The target is a bacterial DUF985 domain-containing protein.

Target sequence: MASDGRGNLQGMTAEQVIDALGLEYLDGEGCWIRLLWRTEHANAIYALLTPNDFSAMHRLVEDEAWTFVAGAAAEIVVLHNDGTHDVVHLGSDPSAGQVAHHRIPAHTWQGTVPLGEWTLVTCVLAPPFSGFELADAATDFSQWPDAESAIKRRMR

Starting binder sequence: GYTAEEVEAVARAKALELAAEYGFSADDMKLIGKASFRDDDIDARFYYYVYSFTKGNRSLKVTIPIVAKGDTLTIKAIIEQ

Here is the predicted structure of the unmutated complex.
């Protein structure tokens, strides 16, 4: 049995991981988080995503780096300010096209869903988190017509 | 201490007070994001409320970060036009 993200948390449900790591629900965006550390320059959190509690479409004024920890791979959508978009598979299997790390630039719409029962990541923001803008039904995504289905999948 | 509801009321009042100086009123106001989480290192809870104000072709974004520690709220503001 390969020692990957499942090996350290093998057999745990999302609820068991939430309890074990002391995660709390992040209202609005979704997902389950715990602050790991914060300085004047940056902060880091755990974030856990489930199909019901995913990272909804939102926009930060900070750079954010996502790093895979455990569970199923996750699918990040990034809406670039030039009208293009990317779909990034965050996970532990490079032969499947997955990357363990991805940085999302400041001022960029993003949303992430797990591709299985749960995904655990760390997220680092620089500078430290100062709030987010959450997408809703009135948000104008017409600049990204080719991302419509990906956006809808990440809406609450 | 404070409940999340009480903290949000403080944030809303502060944002409206500041936006009024730019000619906006409550009718122009929309909560576009909120978040909170604990910082165990300092035994505090961080709150962030992001409001947009829109009137005609004018707009303002006001973010109200609040740190709740015991019975103390530390309130800041970030304004973007």
């Amino acid at each position: 049995m390969a020692s990957d993200g499942r090996g350290n948390l093998q057999g745990m449900t999302a609820e068991q991981v939430i309890d074990a790591l002391g995660l709390e629900y992040l209202d609005g965006e979704g997902c389950w988080i715990r602050l790991l550390w914060r300085t004047e320059h940056a902060n880091a959190i755990y974030a856990l995503l489930t199909p019901n509690d995913f990272s909804a479409m939102h926009r930060l004024v900070e750079d954010e780096a996502w790093t895979f920890v455990a569970g199923a791979a996750a699918e990040i959508v990034v809406l670039h300010n030039d009208g293009t978009h990317d779909v990034v598979h965050l996970g532990s299997d490079p032969s499947a096209g997955q990357v363990a790390h991805h940085r999302i630039p400041a001022h960029t719409w993003q949303g992430t869903v797990p591709l299985g029962e749960w995904t655990l990541v760390t997220c680092v923001l620089a500078p430290p988190f100062s709030g987010f803008e959450l997408a809703d039904a009135a948000t104008d995504f017409s600049q990204w017509p080719d991302a419509e289905s990906a956006i809808k999948r990440r809406m609450r | 201490g404070y409940t999340a509801e009480e903290v949000e009321a403080v944030a809303r009042a502060k944002a409206l007070e500041l936006a009024a100086e730019y000619g906006f009123s409550a009718d122009d106001m929309k909560l576009i994001g909120k978040a909170s989480f604990r910082d165990d290192d300092i035994d505090a809870r961080f709150y962030y409320y992001v409001y947009s104000f829109t009137k005609g072709n004018r707009s303002l974004k006001v973010t109200i970060p609040i740190v709740a520690k015991g019975d103390t709220l530390t309130i800041k503001a970030i304004i973007e036009q």

All structures and binding effects described here are computed predictions, and none has been measured in a laboratory.

## Glu80Arg

Does Glu80Arg bring about stronger binding than that of the starting design? Yes, stronger binding is predicted. Glu80, on the binder's fifth strand, only grazes the target's Val61, whereas arginine rests against it. The binder's Lys61 also gains a salt bridge with the target's Glu133, though it comes near the like-charged target Arg59. Both the packing and the bridge may contribute. This variant becomes the template, the best design so far, on which the next replacement is made.

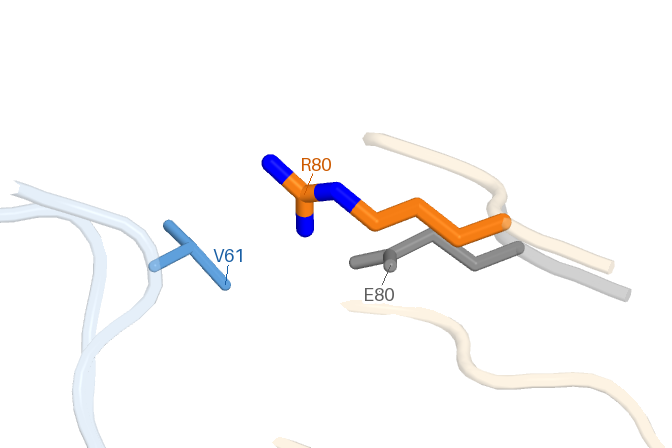
Glu80Arg beside the target's Val61, with the old side chain gray, the new one orange and target residues blue. Here and below, any dashes link polar atoms that lie close in one sampled model; the text follows the consensus of the predictions, so the two can differ.

## Phe37Trp

Is the Phe37Trp variant a poorer binder than the template? Yes, it is predicted to be far poorer. On the binder's first strand, either ring lies against the target's hydrophobic Ile33, Leu35 and Phe129, so the contacts do not explain the loss. Tryptophan may be too bulky to fit comfortably. Phe37 stays.

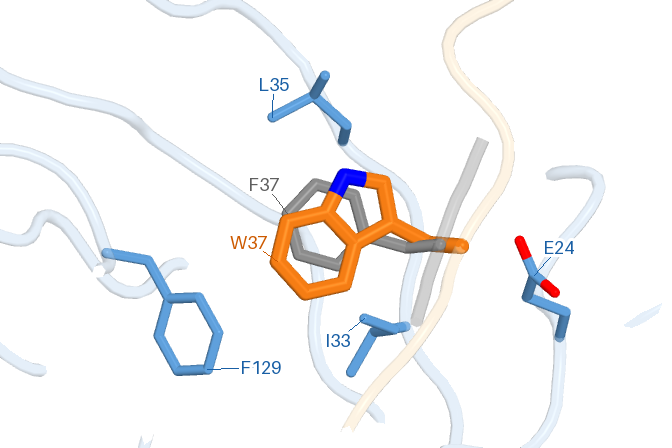
Phe37Trp with the target's Glu24, Ile33, Leu35 and Phe129.

## Arg45Lys

Does the Arg45Lys variant bind more tightly or more loosely than the template? Far more loosely, the prediction says. Arg45, on the binder's second strand, forms a salt bridge with the target's Glu24, while lysine keeps the charge but finds no lasting partner.

Nearby, the binder's Phe37 and Asp39 lose contact with the target's Leu35. The binder's Arg38 also loses its backbone hydrogen bond to Glu24, and its Asp40 ends up near that like-charged residue. Arginine's reach and broad guanidinium group seem to hold this region in place, and Arg45 is kept.

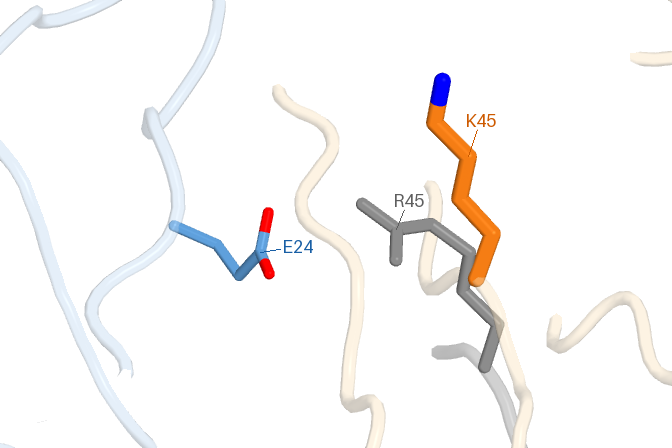
Arg45Lys with the target's Glu24.

## Val50Leu

Does Val50Leu strengthen binding relative to the template? No, predicted binding weakens. Val50, on the binder's second strand, sits against Gly131 in a target loop, while leucine meets the target's Glu133 instead. Glycine has no side chain, so a compact neighbor can nestle close to its backbone, a fit the longer leucine probably cannot match. Valine remains.

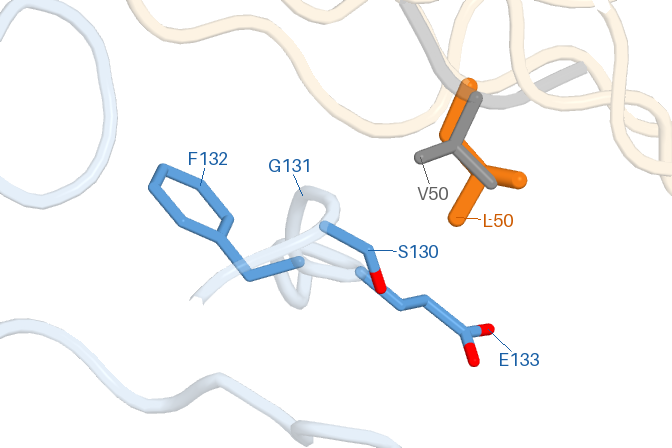
Val50Leu beside the target's Ser130, Gly131, Phe132 and Glu133.

## Ser36Phe

Is the Ser36Phe variant a poorer binder than the template? Yes, a far poorer one by prediction. Ser36, on the binder's first strand, merely brushes the target's Glu24 and Leu26. With phenylalanine the binder cannot be placed reliably on the target, so there are no trustworthy new contacts to interpret. There may be too little room for a ring, and serine stays.

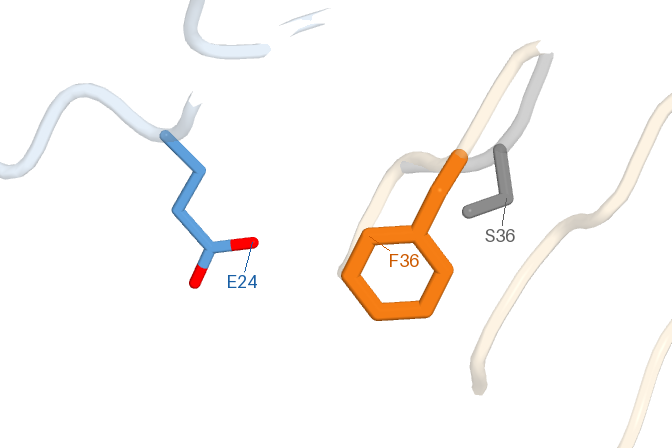
Ser36Phe with the target's Glu24.

## Arg80Phe

Does the Arg80Phe variant hold the target more tightly or more loosely than the template does? Much more loosely, as modelled. The binder's Arg80 leans on the target's Val61, but phenylalanine makes no persistent contact with the target. Although a hydrophobic ring might seem a natural partner for valine, it lacks arginine's reach, flexibility and charge, any of which could matter. Arg80 is retained.

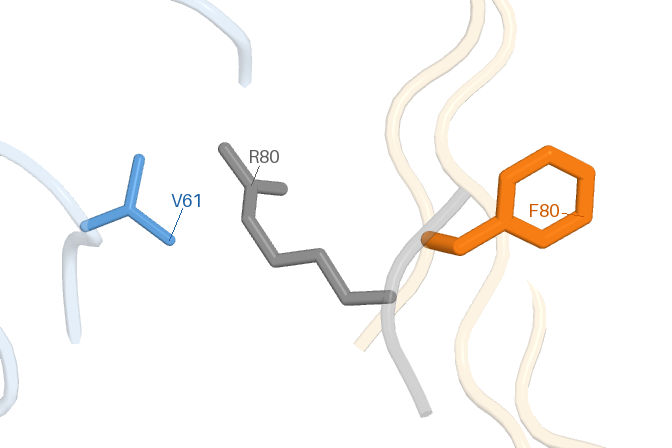
Arg80Phe with the target's Val61.

## Tyr48Phe

Does Tyr48Phe bring about stronger binding than that of the template? Yes, the computed binding is stronger. Tyr48, on the binder's second strand, covers the target's Phe129, Ser130 and Gly131 and, in this template, hydrogen-bonds to the target's Arg38. Phenylalanine gives up the bond while still covering all three loop residues. That suggests the ring matters more than the hydroxyl, although the contacts do not show why the variant improves. It becomes the template.

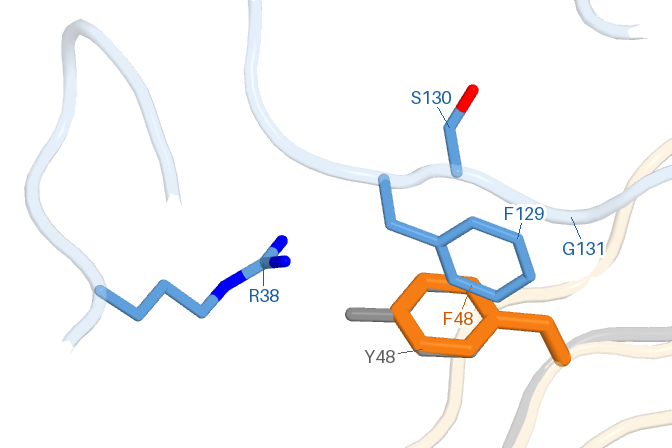
Tyr48Phe with the target's Arg38, Phe129, Ser130 and Gly131.

## Arg45Asn

Is the Arg45Asn variant a poorer binder than the template? Yes, it is expected to be much poorer. The binder loses the arginine that pairs with the target's Glu24, and its position on the target becomes uncertain. Asparagine is short and neutral, so it cannot form that salt bridge. Together with the lysine result, this points to a need for arginine's shape as well as its charge. Arg45 stays.

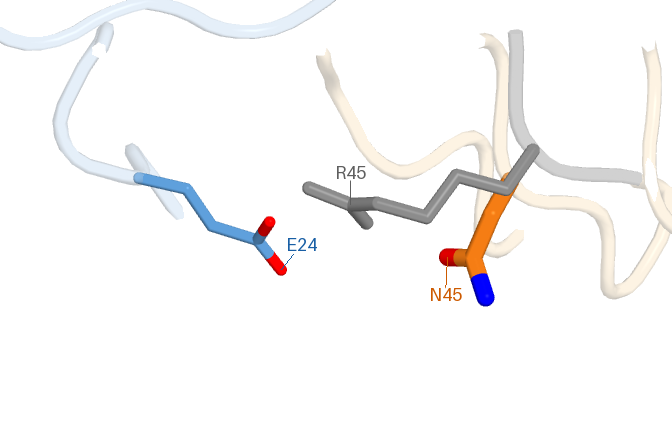
Arg45Asn with the target's Glu24.

## Phe48Val

Does the Phe48Val variant bind more tightly or more loosely than the template? The prediction is far looser binding. Valine still touches the target's Phe129 and Gly131 but loses the contact that the ring makes with Ser130. The binder's Phe46 now meets Phe129, apparently without compensating. A broad, flat side chain seems to cover this loop better than a small branched one, and Phe48 is kept.

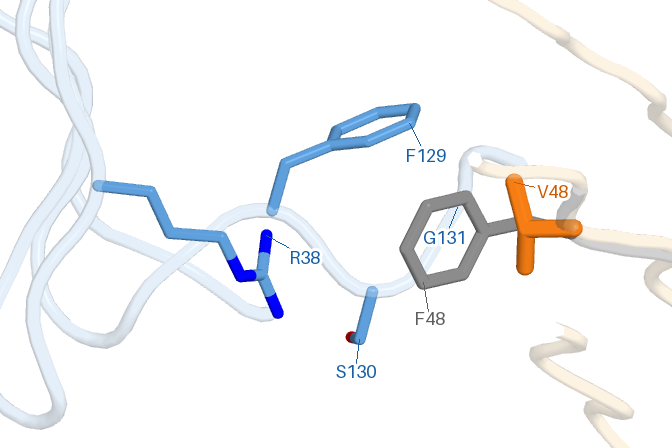
Phe48Val with the target's Arg38, Phe129, Ser130 and Gly131.

## Val50Tyr

Does Val50Tyr give stronger binding than the template has? No, modelled binding weakens. Tyrosine trades valine's contact with the target's Gly131 for contacts with Phe132 and Glu133, and the binder's Arg80 gains a hydrogen bond to the target's Ser130. As with leucine, the larger side chain leaves Gly131, and the new contacts do not appear to repay that loss. Val50 remains.

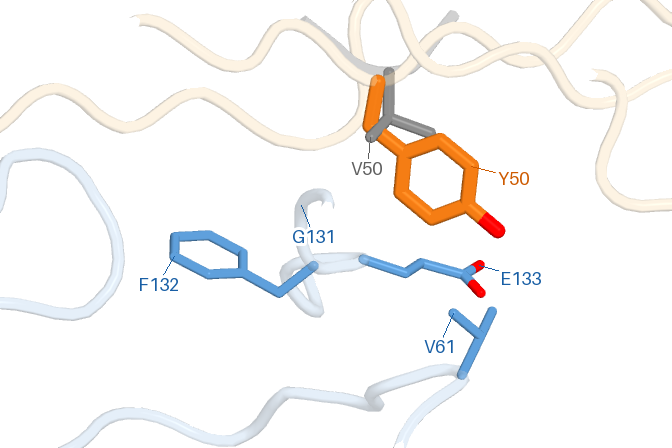
Val50Tyr with the target's Val61, Gly131, Phe132 and Glu133.

## Arg80Met

Is the Arg80Met variant a poorer binder than the template? Yes, it is predicted to be poorer. Methionine is flexible like arginine, yet it loses the target's Val61 and settles against nothing else on the target. Flexibility alone therefore seems insufficient, leaving arginine's length or charge as likelier explanations. Arg80 stays.

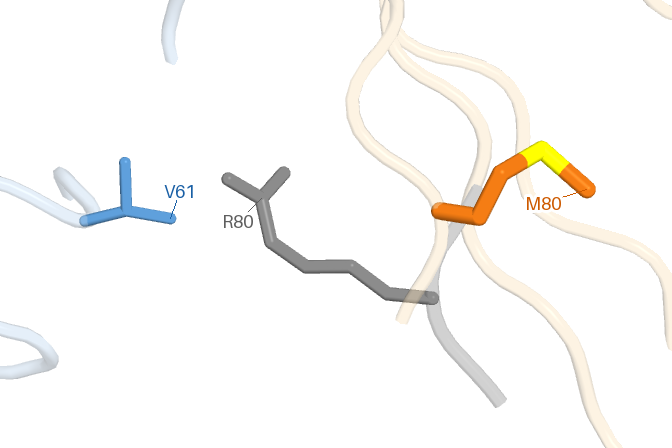
Arg80Met with the target's Val61.

## Phe37Met

Does the Phe37Met variant bind more tightly or more loosely than the template? Neither; it is predicted to bind about as well. Methionine keeps phenylalanine's contacts with the target's Ile33 and Phe129 and loses the one with Leu35. This patch appears to accept a pliable hydrophobic chain in place of a ring. With no clear gain, the template keeps Phe37.

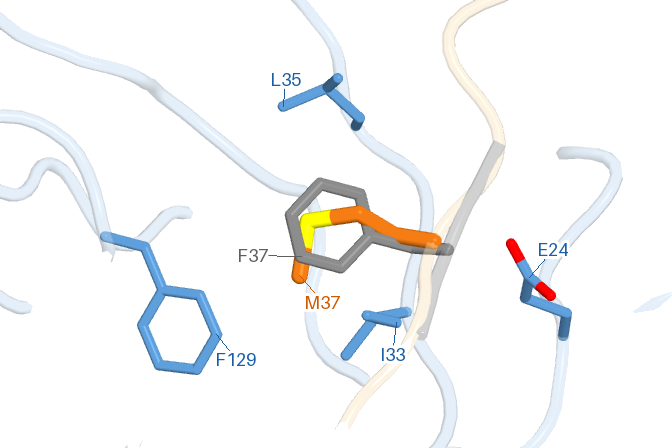
Phe37Met with the target's Glu24, Ile33, Leu35 and Phe129.

## Phe46Arg

Does Phe46Arg bring about stronger binding than that of the template? Yes, the prediction is for stronger binding. On the binder's second strand, both the old and the new side chain lie against the target's Arg38, and the replacement brings two positive charges close together. Arginines can stack despite their charge, and a polar residue may suit a partly exposed spot, but the contacts alone do not account for the gain. This variant becomes the template.

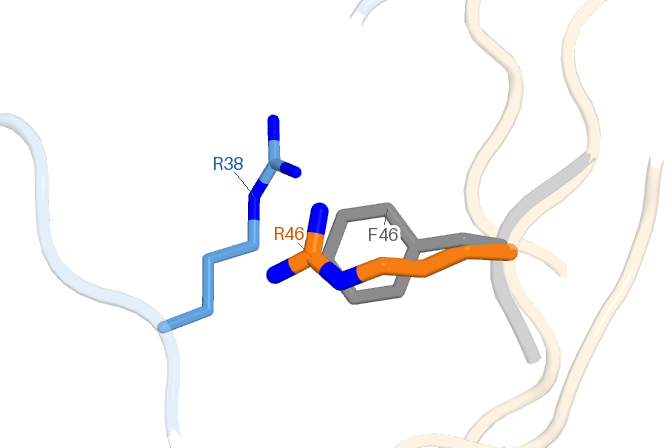
Phe46Arg with the target's Arg38.

## Lys30Asn

Is the Lys30Asn variant a poorer binder than the template? No, it is computed to be about equivalent. Lys30, on the binder's first strand, forms a salt bridge with Asp136 in a target loop, while asparagine has no stable target partner. The bridge seems to add little, perhaps because water competes for both charges. The template keeps Lys30.

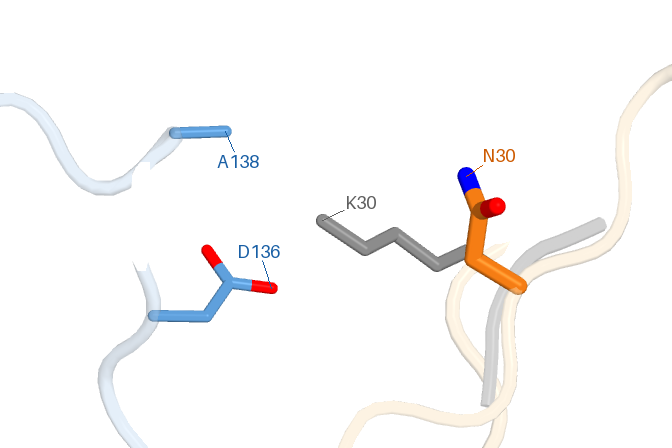
Lys30Asn with the target's Asp136 and Ala138.

## Phe48Tyr

Does the Phe48Tyr variant bind more tightly or more loosely than the template? Neither; predicted binding is about the same. Restoring the hydroxyl restores the hydrogen bond to the target's Arg38, and the ring still covers Phe129, Ser130 and Gly131. Phenylalanine's earlier advantage does not recur now that the binder carries Arg46, so it may depend on its neighbors. In neither comparison does the hydrogen bond bring a gain, and Phe48 stays.

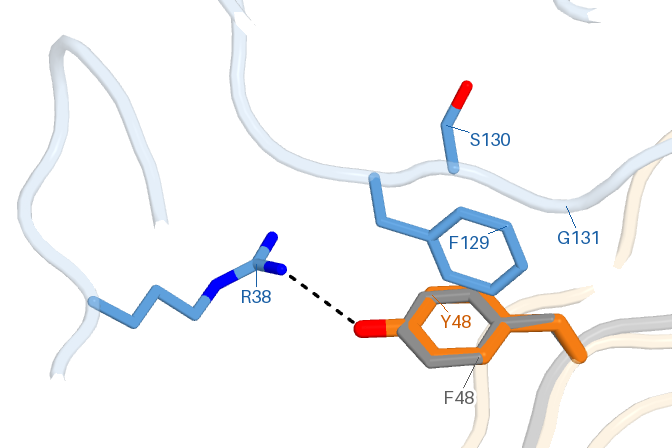
Phe48Tyr with the target's Arg38, Phe129, Ser130 and Gly131.

## Val50Tyr with Arg46 present

Does Val50Tyr strengthen binding when the template carries Arg46? No, binding is again predicted to weaken. Tyrosine once more meets the target's Phe132 and Glu133 instead of Gly131. This time the binder's Phe48 also loses Gly131, and its Lys61 loses the salt bridge with Glu133. The large ring probably disturbs the fit along the loop, and valine is retained.

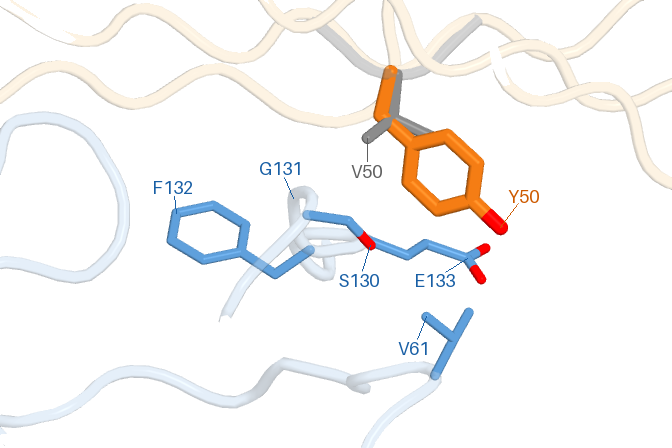
Val50Tyr with the target's Val61, Ser130, Gly131, Phe132 and Glu133.

## Phe37Met with Arg46 present

Is the Phe37Met variant a poorer binder than the template carrying Arg46? No, the two are about equivalent in the prediction. Here methionine reaches all three of phenylalanine's target partners, Ile33, Leu35 and Phe129. The result again suggests that a moderately sized hydrophobic side chain is enough. Phe37 remains.

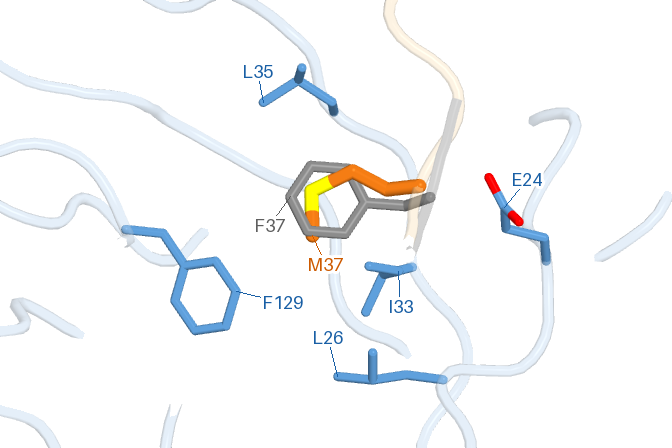
Phe37Met with the target's Glu24, Leu26, Ile33, Leu35 and Phe129.

## The resulting design

The best design overall carries Phe46Arg, Tyr48Phe and Glu80Arg. It is predicted to bind far better than the starting design, with a confidently modelled interface.

Final binder sequence: GYTAEEVEAVARAKALELAAEYGFSADDMKLIGKASFRDDDIDARRYFYVYSFTKGNRSLKVTIPIVAKGDTLTIKAIIRQ

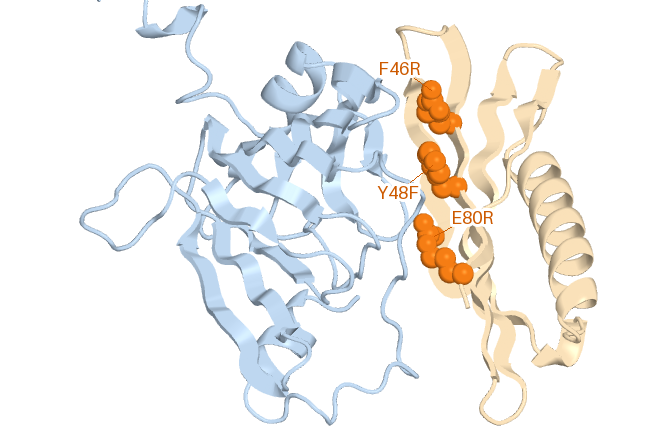
The whole final complex, with the target pale blue, the binder pale orange and the side chains that differ from the start as orange spheres.

## What does this target want from a binder?

The predictions favor a close fit along the target's Phe129 to Leu134 loop. That calls for an aromatic ring at binder position 48, with phenylalanine at least as good as tyrosine, and a compact valine at 50 against Gly131. The binder's Ile32 and Ala35, never varied, also line this loop, with Ile32 making a backbone hydrogen bond to Leu134. The patch formed by the target's Ile33, Leu35 and Phe129 suits phenylalanine or methionine at binder position 37.

Arginine is favored at three binder positions: 45 for the salt bridge with the target's Glu24, 80 against its Val61, and 46 beside its Arg38 despite the like charge. Salt bridges differ in value, since the one from the binder's Lys30 appears dispensable.

The predictions argue against added bulk at binder positions 36, 37 and 50, a small residue like valine at 48, lysine or asparagine at 45, and glutamate, phenylalanine or methionine at 80.